# Minibinder variants against ARL15

Target, ADP-ribosylation factor-like protein 15 (ARL15): MSVCLIGLHLCFRTLCCKGPPSARPEYDVVCVGLSGAGKTSLLSCLCQEDCDSITPTTGFSIKAVPFQNAILNVKELGGADNIRKYWSRYYQGSQGVIFVLDSVSSEGDLEVARMELHSALQHPQLCTLPFLILANHQDKPVARSIQEIKKYLELEPLARGKRWILAGSSLHNIEAVKESFLQLIKLLEDTQPVPGRL

Starting minibinder, 87 residues: EPETAEELLERNPNLRILAKVFASILELVEFYLLAKNDPKDPEKAIEMSYGAFEKYLRQNKERLGLTEKDLEEIMKIVREALEKQFQ

Co-folded model of the target and the binder:
Amino acid sequence: MSVCLIGLHLCFRTLCCKGPPSARPEYDVVCVGLSGAGKTSLLSCLCQEDCDSITPTTGFSIKAVPFQNAILNVKELGGADNIRKYWSRYYQGSQGVIFVLDSVSSEGDLEVARMELHSALQHPQLCTLPFLILANHQDKPVARSIQEIKKYLELEPLARGKRWILAGSSLHNIEAVKESFLQLIKLLEDTQPVPGRL
Amino acid sequence: EPETAEELLERNPNLRILAKVFASILELVEFYLLAKNDPKDPEKAIEMSYGAFEKYLRQNKERLGLTEKDLEEIMKIVREALEKQFQ
Repeated sequence: MSVCLIGLHLCFRTLCCKGPPSARPEYDVVCVGLSGAGKTSLLSCLCQEDCDSITPTTGFSIKAVPFQNAILNVKELGGADNIRKYWSRYYQGSQGVIFVLDSVSSEGDLEVARMELHSALQHPQLCTLPFLILANHQDKPVARSIQEIKKYLELEPLARGKRWILAGSSLHNIEAVKESFLQLIKLLEDTQPVPGRL
Repeated sequence: EPETAEELLERNPNLRILAKVFASILELVEFYLLAKNDPKDPEKAIEMSYGAFEKYLRQNKERLGLTEKDLEEIMKIVREALEKQFQ
């Protein structure tokens, strides 16, 4: 059964008498990372939501994050050990990827995050998309520097020819997070010629 | 001539957005239930999908140009569609 067709008929009956409003361009992105990396808190603060009233108990969220010239529709996937194997079922339709990692995690957890990031960078549904990689919790004094994280992740061989951004993030500097998202939006707006396809 | 769903969606950006969001919410509820090792529970799936869609509409009410009356009408239709989907 087509779930999309049910949603279409639902929306058709409700909105058929309204003229369409002007809309900014919208981009669909998926947000992934291990549990504890801070995905939910970052997205909630970007939407100016009450962080106390929103918990990750559902294990997912979908949020429209507005910017002056675009809206990002972010599909957040939970990052617990037992559910990461299902991530790829939900990649379809994504135009960009946000990967959040914890700058203060143990070496073991950082290695798991590296493996998941490498898997996402190589996944057929994501490998051609722009990536925003957020090294979160940079407000903590024991956080690894961005240079340490960049070296540890060894992104250069896997991201060759790809469009990606690595940036530090924290809830204590949400303006810097907004700038990182604006850089992702610029990558989403850009079109690179695809050799042999026009 | 009768208008196809695809033709209507191309002319109505808000319908396109809401259809995508609704489909995404159904996917994410499935994802959550898998994560909890909770076998398919139609009543829980309906309530989670309903709640998540209502939350999205309320957070985006102004951007979508919706009145409170519009939200009530949409949510009534959403409940009916969810009950049919899972029953």

The site spans target strands bearing hydrophobic F60 and I62 and charged E26, D28 and K75, next to a helical patch of I83, Y86 and Y90. Binder helix 2 lies across both. Helix 3 also meets the strands, while helices 1 and 4 meet the target's N-terminal segment.

All structures and outcomes here are computed predictions, untested by experiment. Each variant is built on the best design so far, called the working design, and compared with it.

## The middle of helix 2

Variant 1 combines A19->R and L28->E. Binder A19 only grazes target L8, while L28 rests against target F60 and K75. The pair makes predicted binding much weaker, and no reliable bound arrangement emerges. Burying a carboxylate beside a phenyl ring is a plausible cause, though the arginine may contribute.

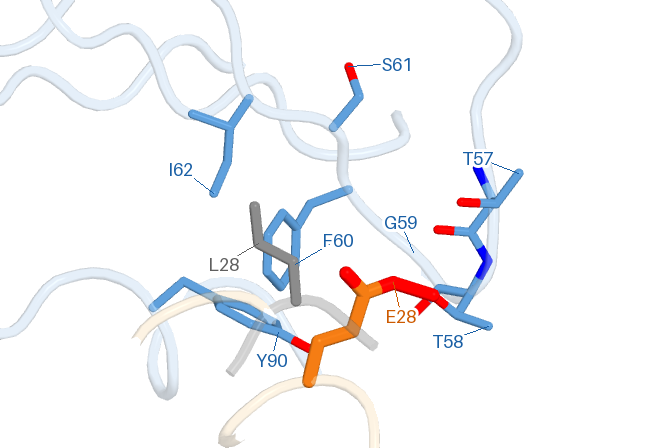
Binder L28->E near target F60, I62 and Y90, with the old side chain gray, the new one orange and target residues blue. In every panel, a dashed line is a polar contact in that particular model; the discussion ignores those that don't recur across predictions.

Variant 2 is L28->A alone, shortening the same leucine over target F60 and K75. Predicted verdict: a large loss. Again the binder cannot be placed with confidence. Alanine adds no charge and suits a helix, so the missing hydrophobic bulk is the likely problem.

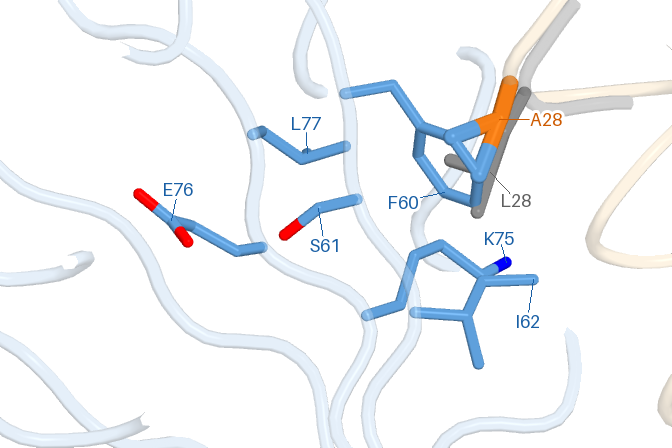
Binder L28->A beside target F60, I62, K75 and L77.

Variant 3, F31->Y, adds a hydroxyl to a ring seated among target L77, I83, Y86, W87 and Y90. Under this mutation, modelled binding is essentially unaffected. Tyrosine keeps those neighbours and adds hydrogen bonds to target W87 and the G78 backbone. These may only repay the cost of stripping water from the hydroxyl. The working design remains the starting sequence.

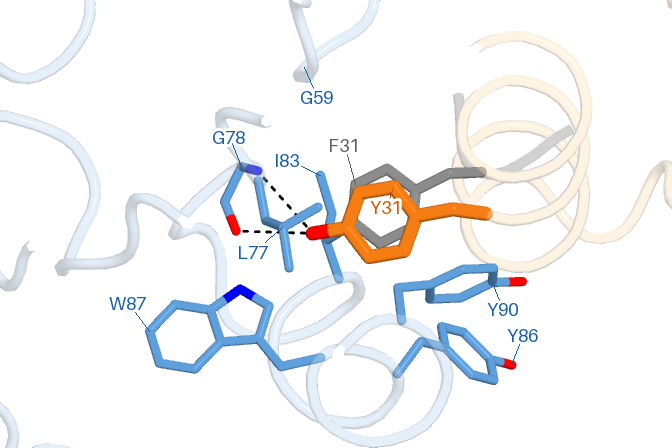
Binder F31->Y among target G78, I83, Y86, W87 and Y90.

## Charged contacts and the flanking helices

Variant 4 pairs L8->F with E27->K. Binder L8 touches target F12, and E27 forms a salt bridge with target K75 while leaning on Y90. Owing to these mutations, the predicted complex weakens sharply and has no dependable geometry. Lysine facing lysine could be repulsive, but crowding by the new phenylalanine cannot be excluded.

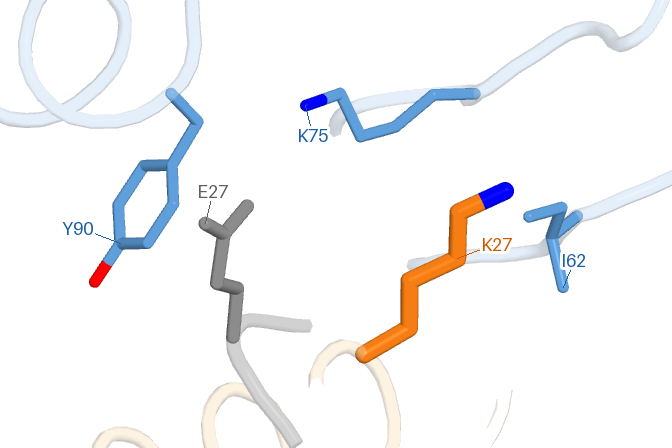
Binder E27->K, overlaid on the working design's pose, near target I62, K75 and Y90.

Variant 5 carries L34->K and R63->P. Binder L34 lies against target Y86, while R63, in helix 3, pairs with target E26 and touches I71. Together they make computed binding far weaker, leaving the binder's placement uncertain. Proline probably disturbs the helix, and lysine brings charge to an aromatic contact. Either could account for the loss.

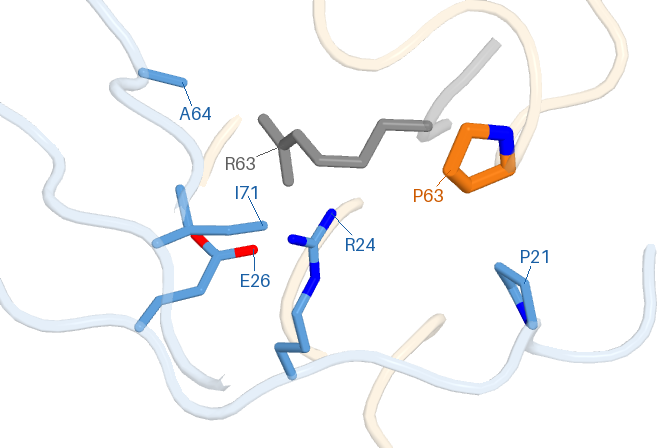
Binder R63->P, overlaid on the working design's pose, near target E26, A64 and I71.

Variant 6 changes helix 4 with D70->T and I77->A. Binder D70 makes a salt bridge to target K18, and I77 sits against target L10 and R13. Predicted verdict: neutral, so neither is kept. T70 just brushes target C17, as A77 does target L10. Elsewhere, binder L28 gains contact with target I62 and Y90, and E27 gains a backbone hydrogen bond to Y90. Binder E27 loses its bridge to target K75, E30 its hydrogen bond to target Y90, and F31 its contact with target L77. The lost interactions seem either minor or offset by the gains.

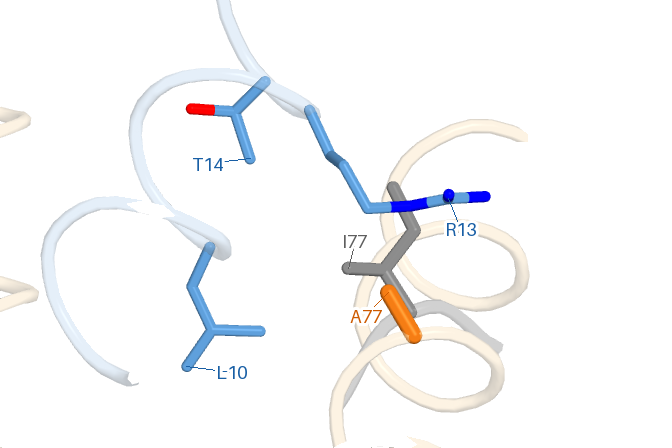
Binder I77->A beside target L10, R13 and T14.

Variant 7 combines E27->R and E30->P. In the working design, E27 pairs with target K75, and both glutamates contact target Y90. Under these mutations, predicted binding is far worse, with no trustworthy pose. Since variant 6 sheds the E27 salt bridge and E30 hydrogen bond at little net cost, charge repulsion or a proline within helix 2 seems the likelier cause.

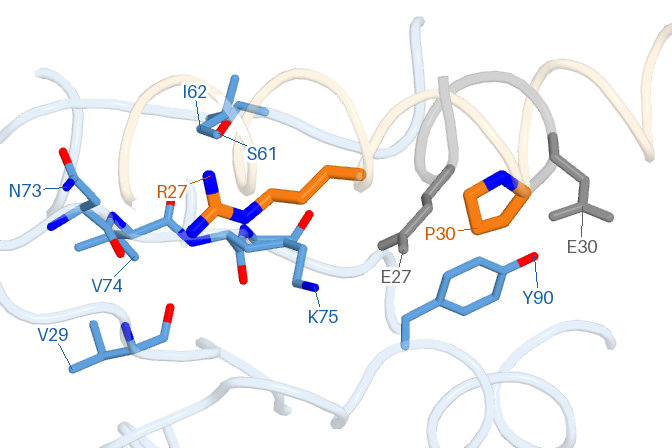
Binder E27->R and E30->P, overlaid on the working design's pose, near target I62, K75 and Y90.

## The acidic patch at target E26 and D28

Variant 8, K20->I, replaces the lysine that forms a salt bridge with target D28. Owing to this mutation alone, the modelled complex weakens greatly, and no convincing arrangement remains. Isoleucine presumably leaves the aspartate without a partner, and its branched side chain is also less favourable in a helix.

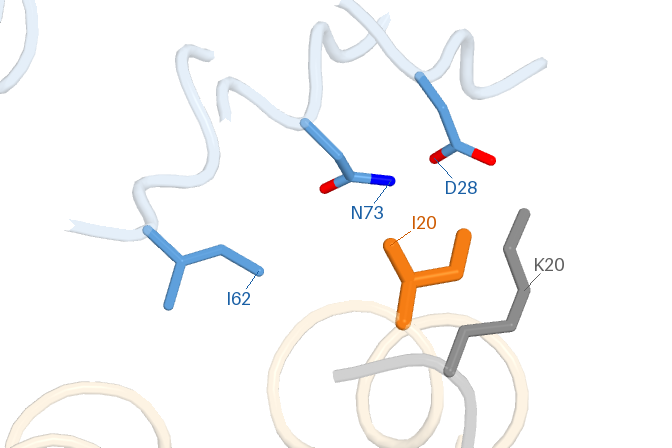
Binder K20->I, overlaid on the working design's pose, near target D28, I62 and N73.

Variant 9 is I17->R, one helical turn away, where isoleucine lies against target E26. The mutation makes predicted binding stronger. Arginine forms salt bridges with target E26 and D28 and rests along N73. A long, positive side chain appears to match this acidic surface better than a hydrocarbon does. R17 enters the working design.

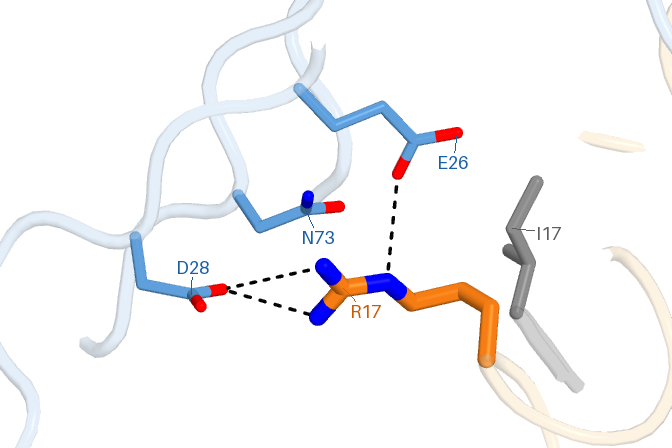
Binder I17->R beside target E26, D28 and N73.

## The helical patch around target Y90

Variant 10 brings together F31->N and I77->R. In the updated working design, F31 contacts just target Y90, and I77 contacts target L10. Predicted verdict: a large loss. There is no reliable pose to inspect. Small, polar asparagine probably suits the aromatic patch poorly, although arginine beside a target leucine could also be costly.

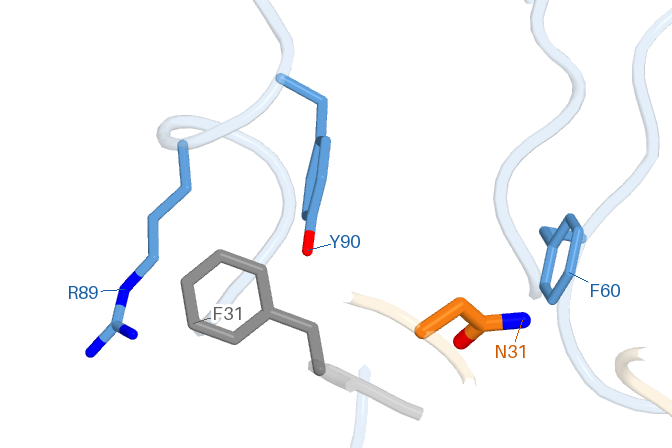
Binder F31->N, overlaid on the working design's pose, near target F60, R89 and Y90.

Variant 11, F31->M, replaces the same ring on target Y90 with no accompanying change. Under this mutation, computed binding is better. Methionine reaches target I83 and Y86 as well as Y90. Its flexible, nonpolar chain may fit the patch more easily than a rigid ring. M31 joins R17 in the working design.

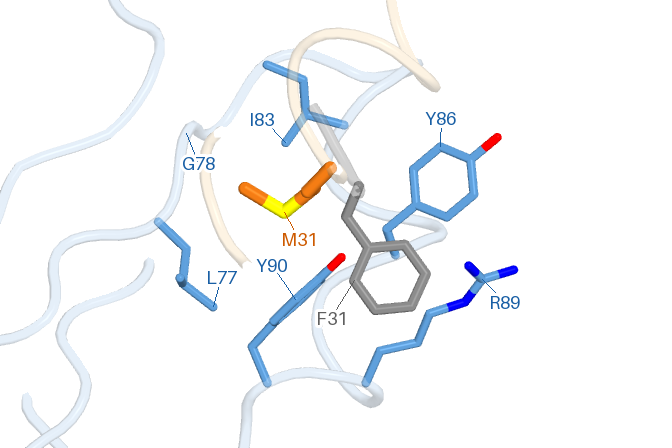
Binder F31->M among target I83, Y86 and Y90.

## The target's N-terminal segment

Variant 12, N12->H, alters a binder loop residue that touches target C16. With this mutation, the predicted complex holds about as well as before. Histidine keeps the same contact, suggesting that either polar side chain serves here. The working design retains N12.

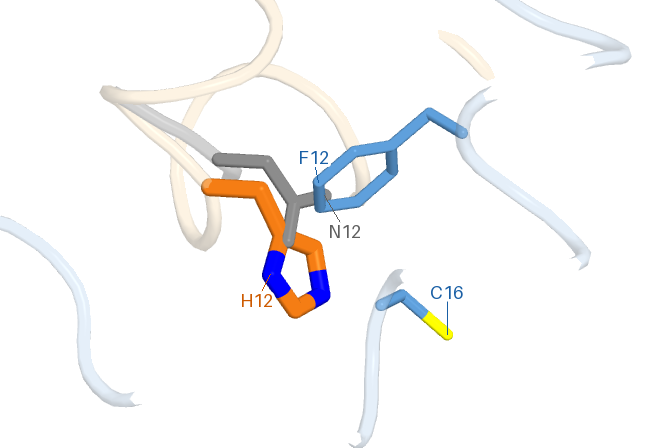
Binder N12->H near target F12 and C16.

Variant 13 is L26->M, at a helix 2 position that only skims target C4. The mutation makes no appreciable difference to predicted binding. Methionine finds no lasting partner on the target, and there is probably little contact to lose. L26 stays.

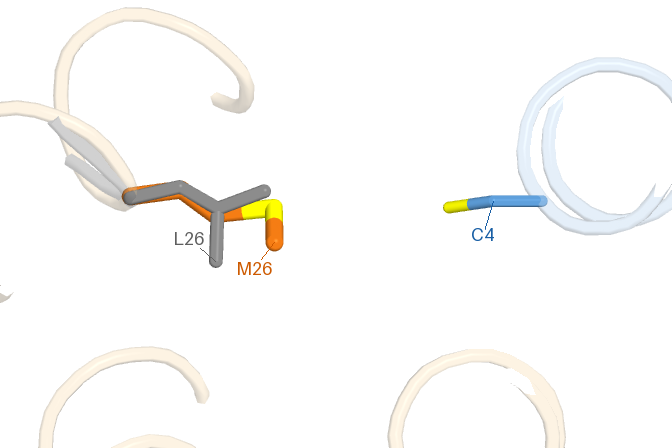
Binder L26->M near target C4.

## The loop and strand around target F60

Variant 14 pairs L28->S with Y32->E. Binder L28 now nestles among target F60, I62, K75 and Y90, and Y32 covers target T58 and G59. Owing to the pair, the modelled complex weakens severely, and the binder shifts. S28 touches target P56 and F60 and hydrogen-bonds to T57, which E32 also contacts. Binder S24 and I25 pick up contacts, but R17 loses its hold on target D28 and N73. The polar replacements apparently fail to anchor helix 2. This agrees with variant 2, though the two mutations' shares are unresolved.

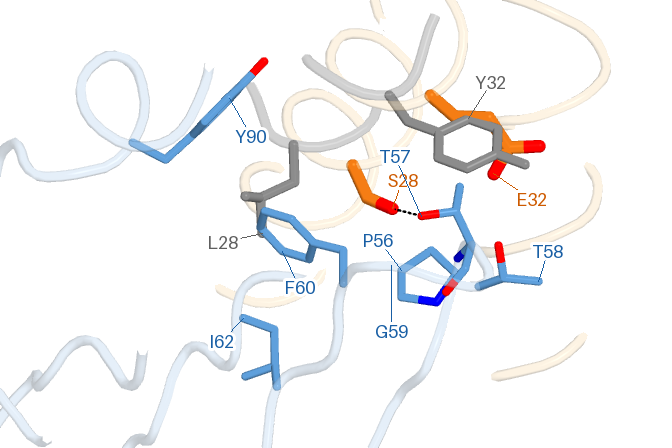
Binder L28->S and Y32->E near target P56, T57, T58, G59 and F60.

Variant 15 combines Y32->V and Q85->F. Binder Y32 lies on target T58 and G59, while Q85, late in helix 4, scarcely reaches target C4. Predicted verdict: a gain, and both are kept. Valine holds the loop contacts and adds target F60, whereas F85 merely grazes target M1. Binder L8 and F22 lose contact with target H9 and C4, respectively. A compact hydrophobe fitting against F60 is a reasonable explanation, but neither mutation is tested alone, so the gain belongs to the pair.

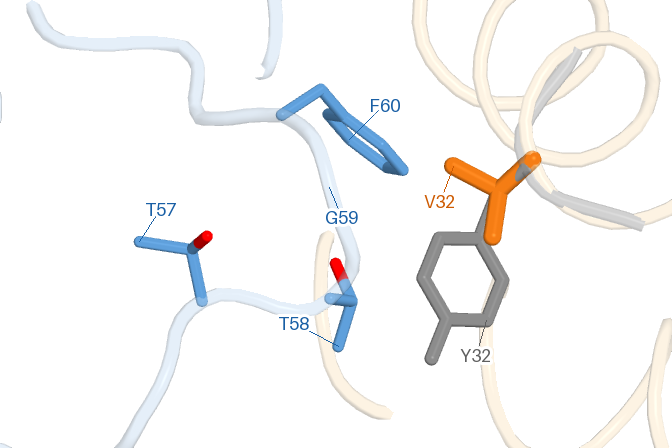
Binder Y32->V beside target T58, G59 and F60.

## The whole interface

The best design overall carries I17->R, F31->M, Y32->V and Q85->F. Its interface is confidently modelled, and its predicted binding is far better than that of the start.

Final sequence: EPETAEELLERNPNLRRLAKVFASILELVEMVLLAKNDPKDPEKAIEMSYGAFEKYLRQNKERLGLTEKDLEEIMKIVREALEKFFQ

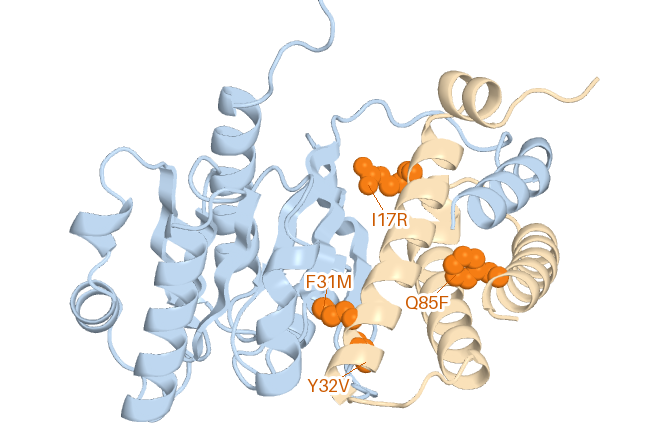
The final complex, with the target pale blue, the binder pale orange and side chains that differ from the start as orange spheres.

The predictions favor a binder whose helix 2 offers positive charge followed by a hydrophobic face. Positions 17 and 20 suit long, basic side chains, with arginine reaching target E26 and D28 and lysine pairing with D28. Position 28 calls for the nonpolar bulk of leucine against target F60 and I62, where alanine is too small. Position 31 accepts phenylalanine or tyrosine but does best with methionine against target I83, Y86 and Y90. Valine at 32 fits beside target F60, though it is supported only together with F85.

The tested changes at binder positions 12, 26, 70 and, with alanine, 77 have little predicted effect, and extra hydrogen bonds at 31 bring no clear benefit. The predictions argue most directly against shrinking L28 or replacing K20 with a hydrophobe. With less certainty, because the mutations come in pairs, they also disfavor small polar or acidic residues at 28, 31 and 32, positive charge at 27 facing target K75, and proline within the contacting helices.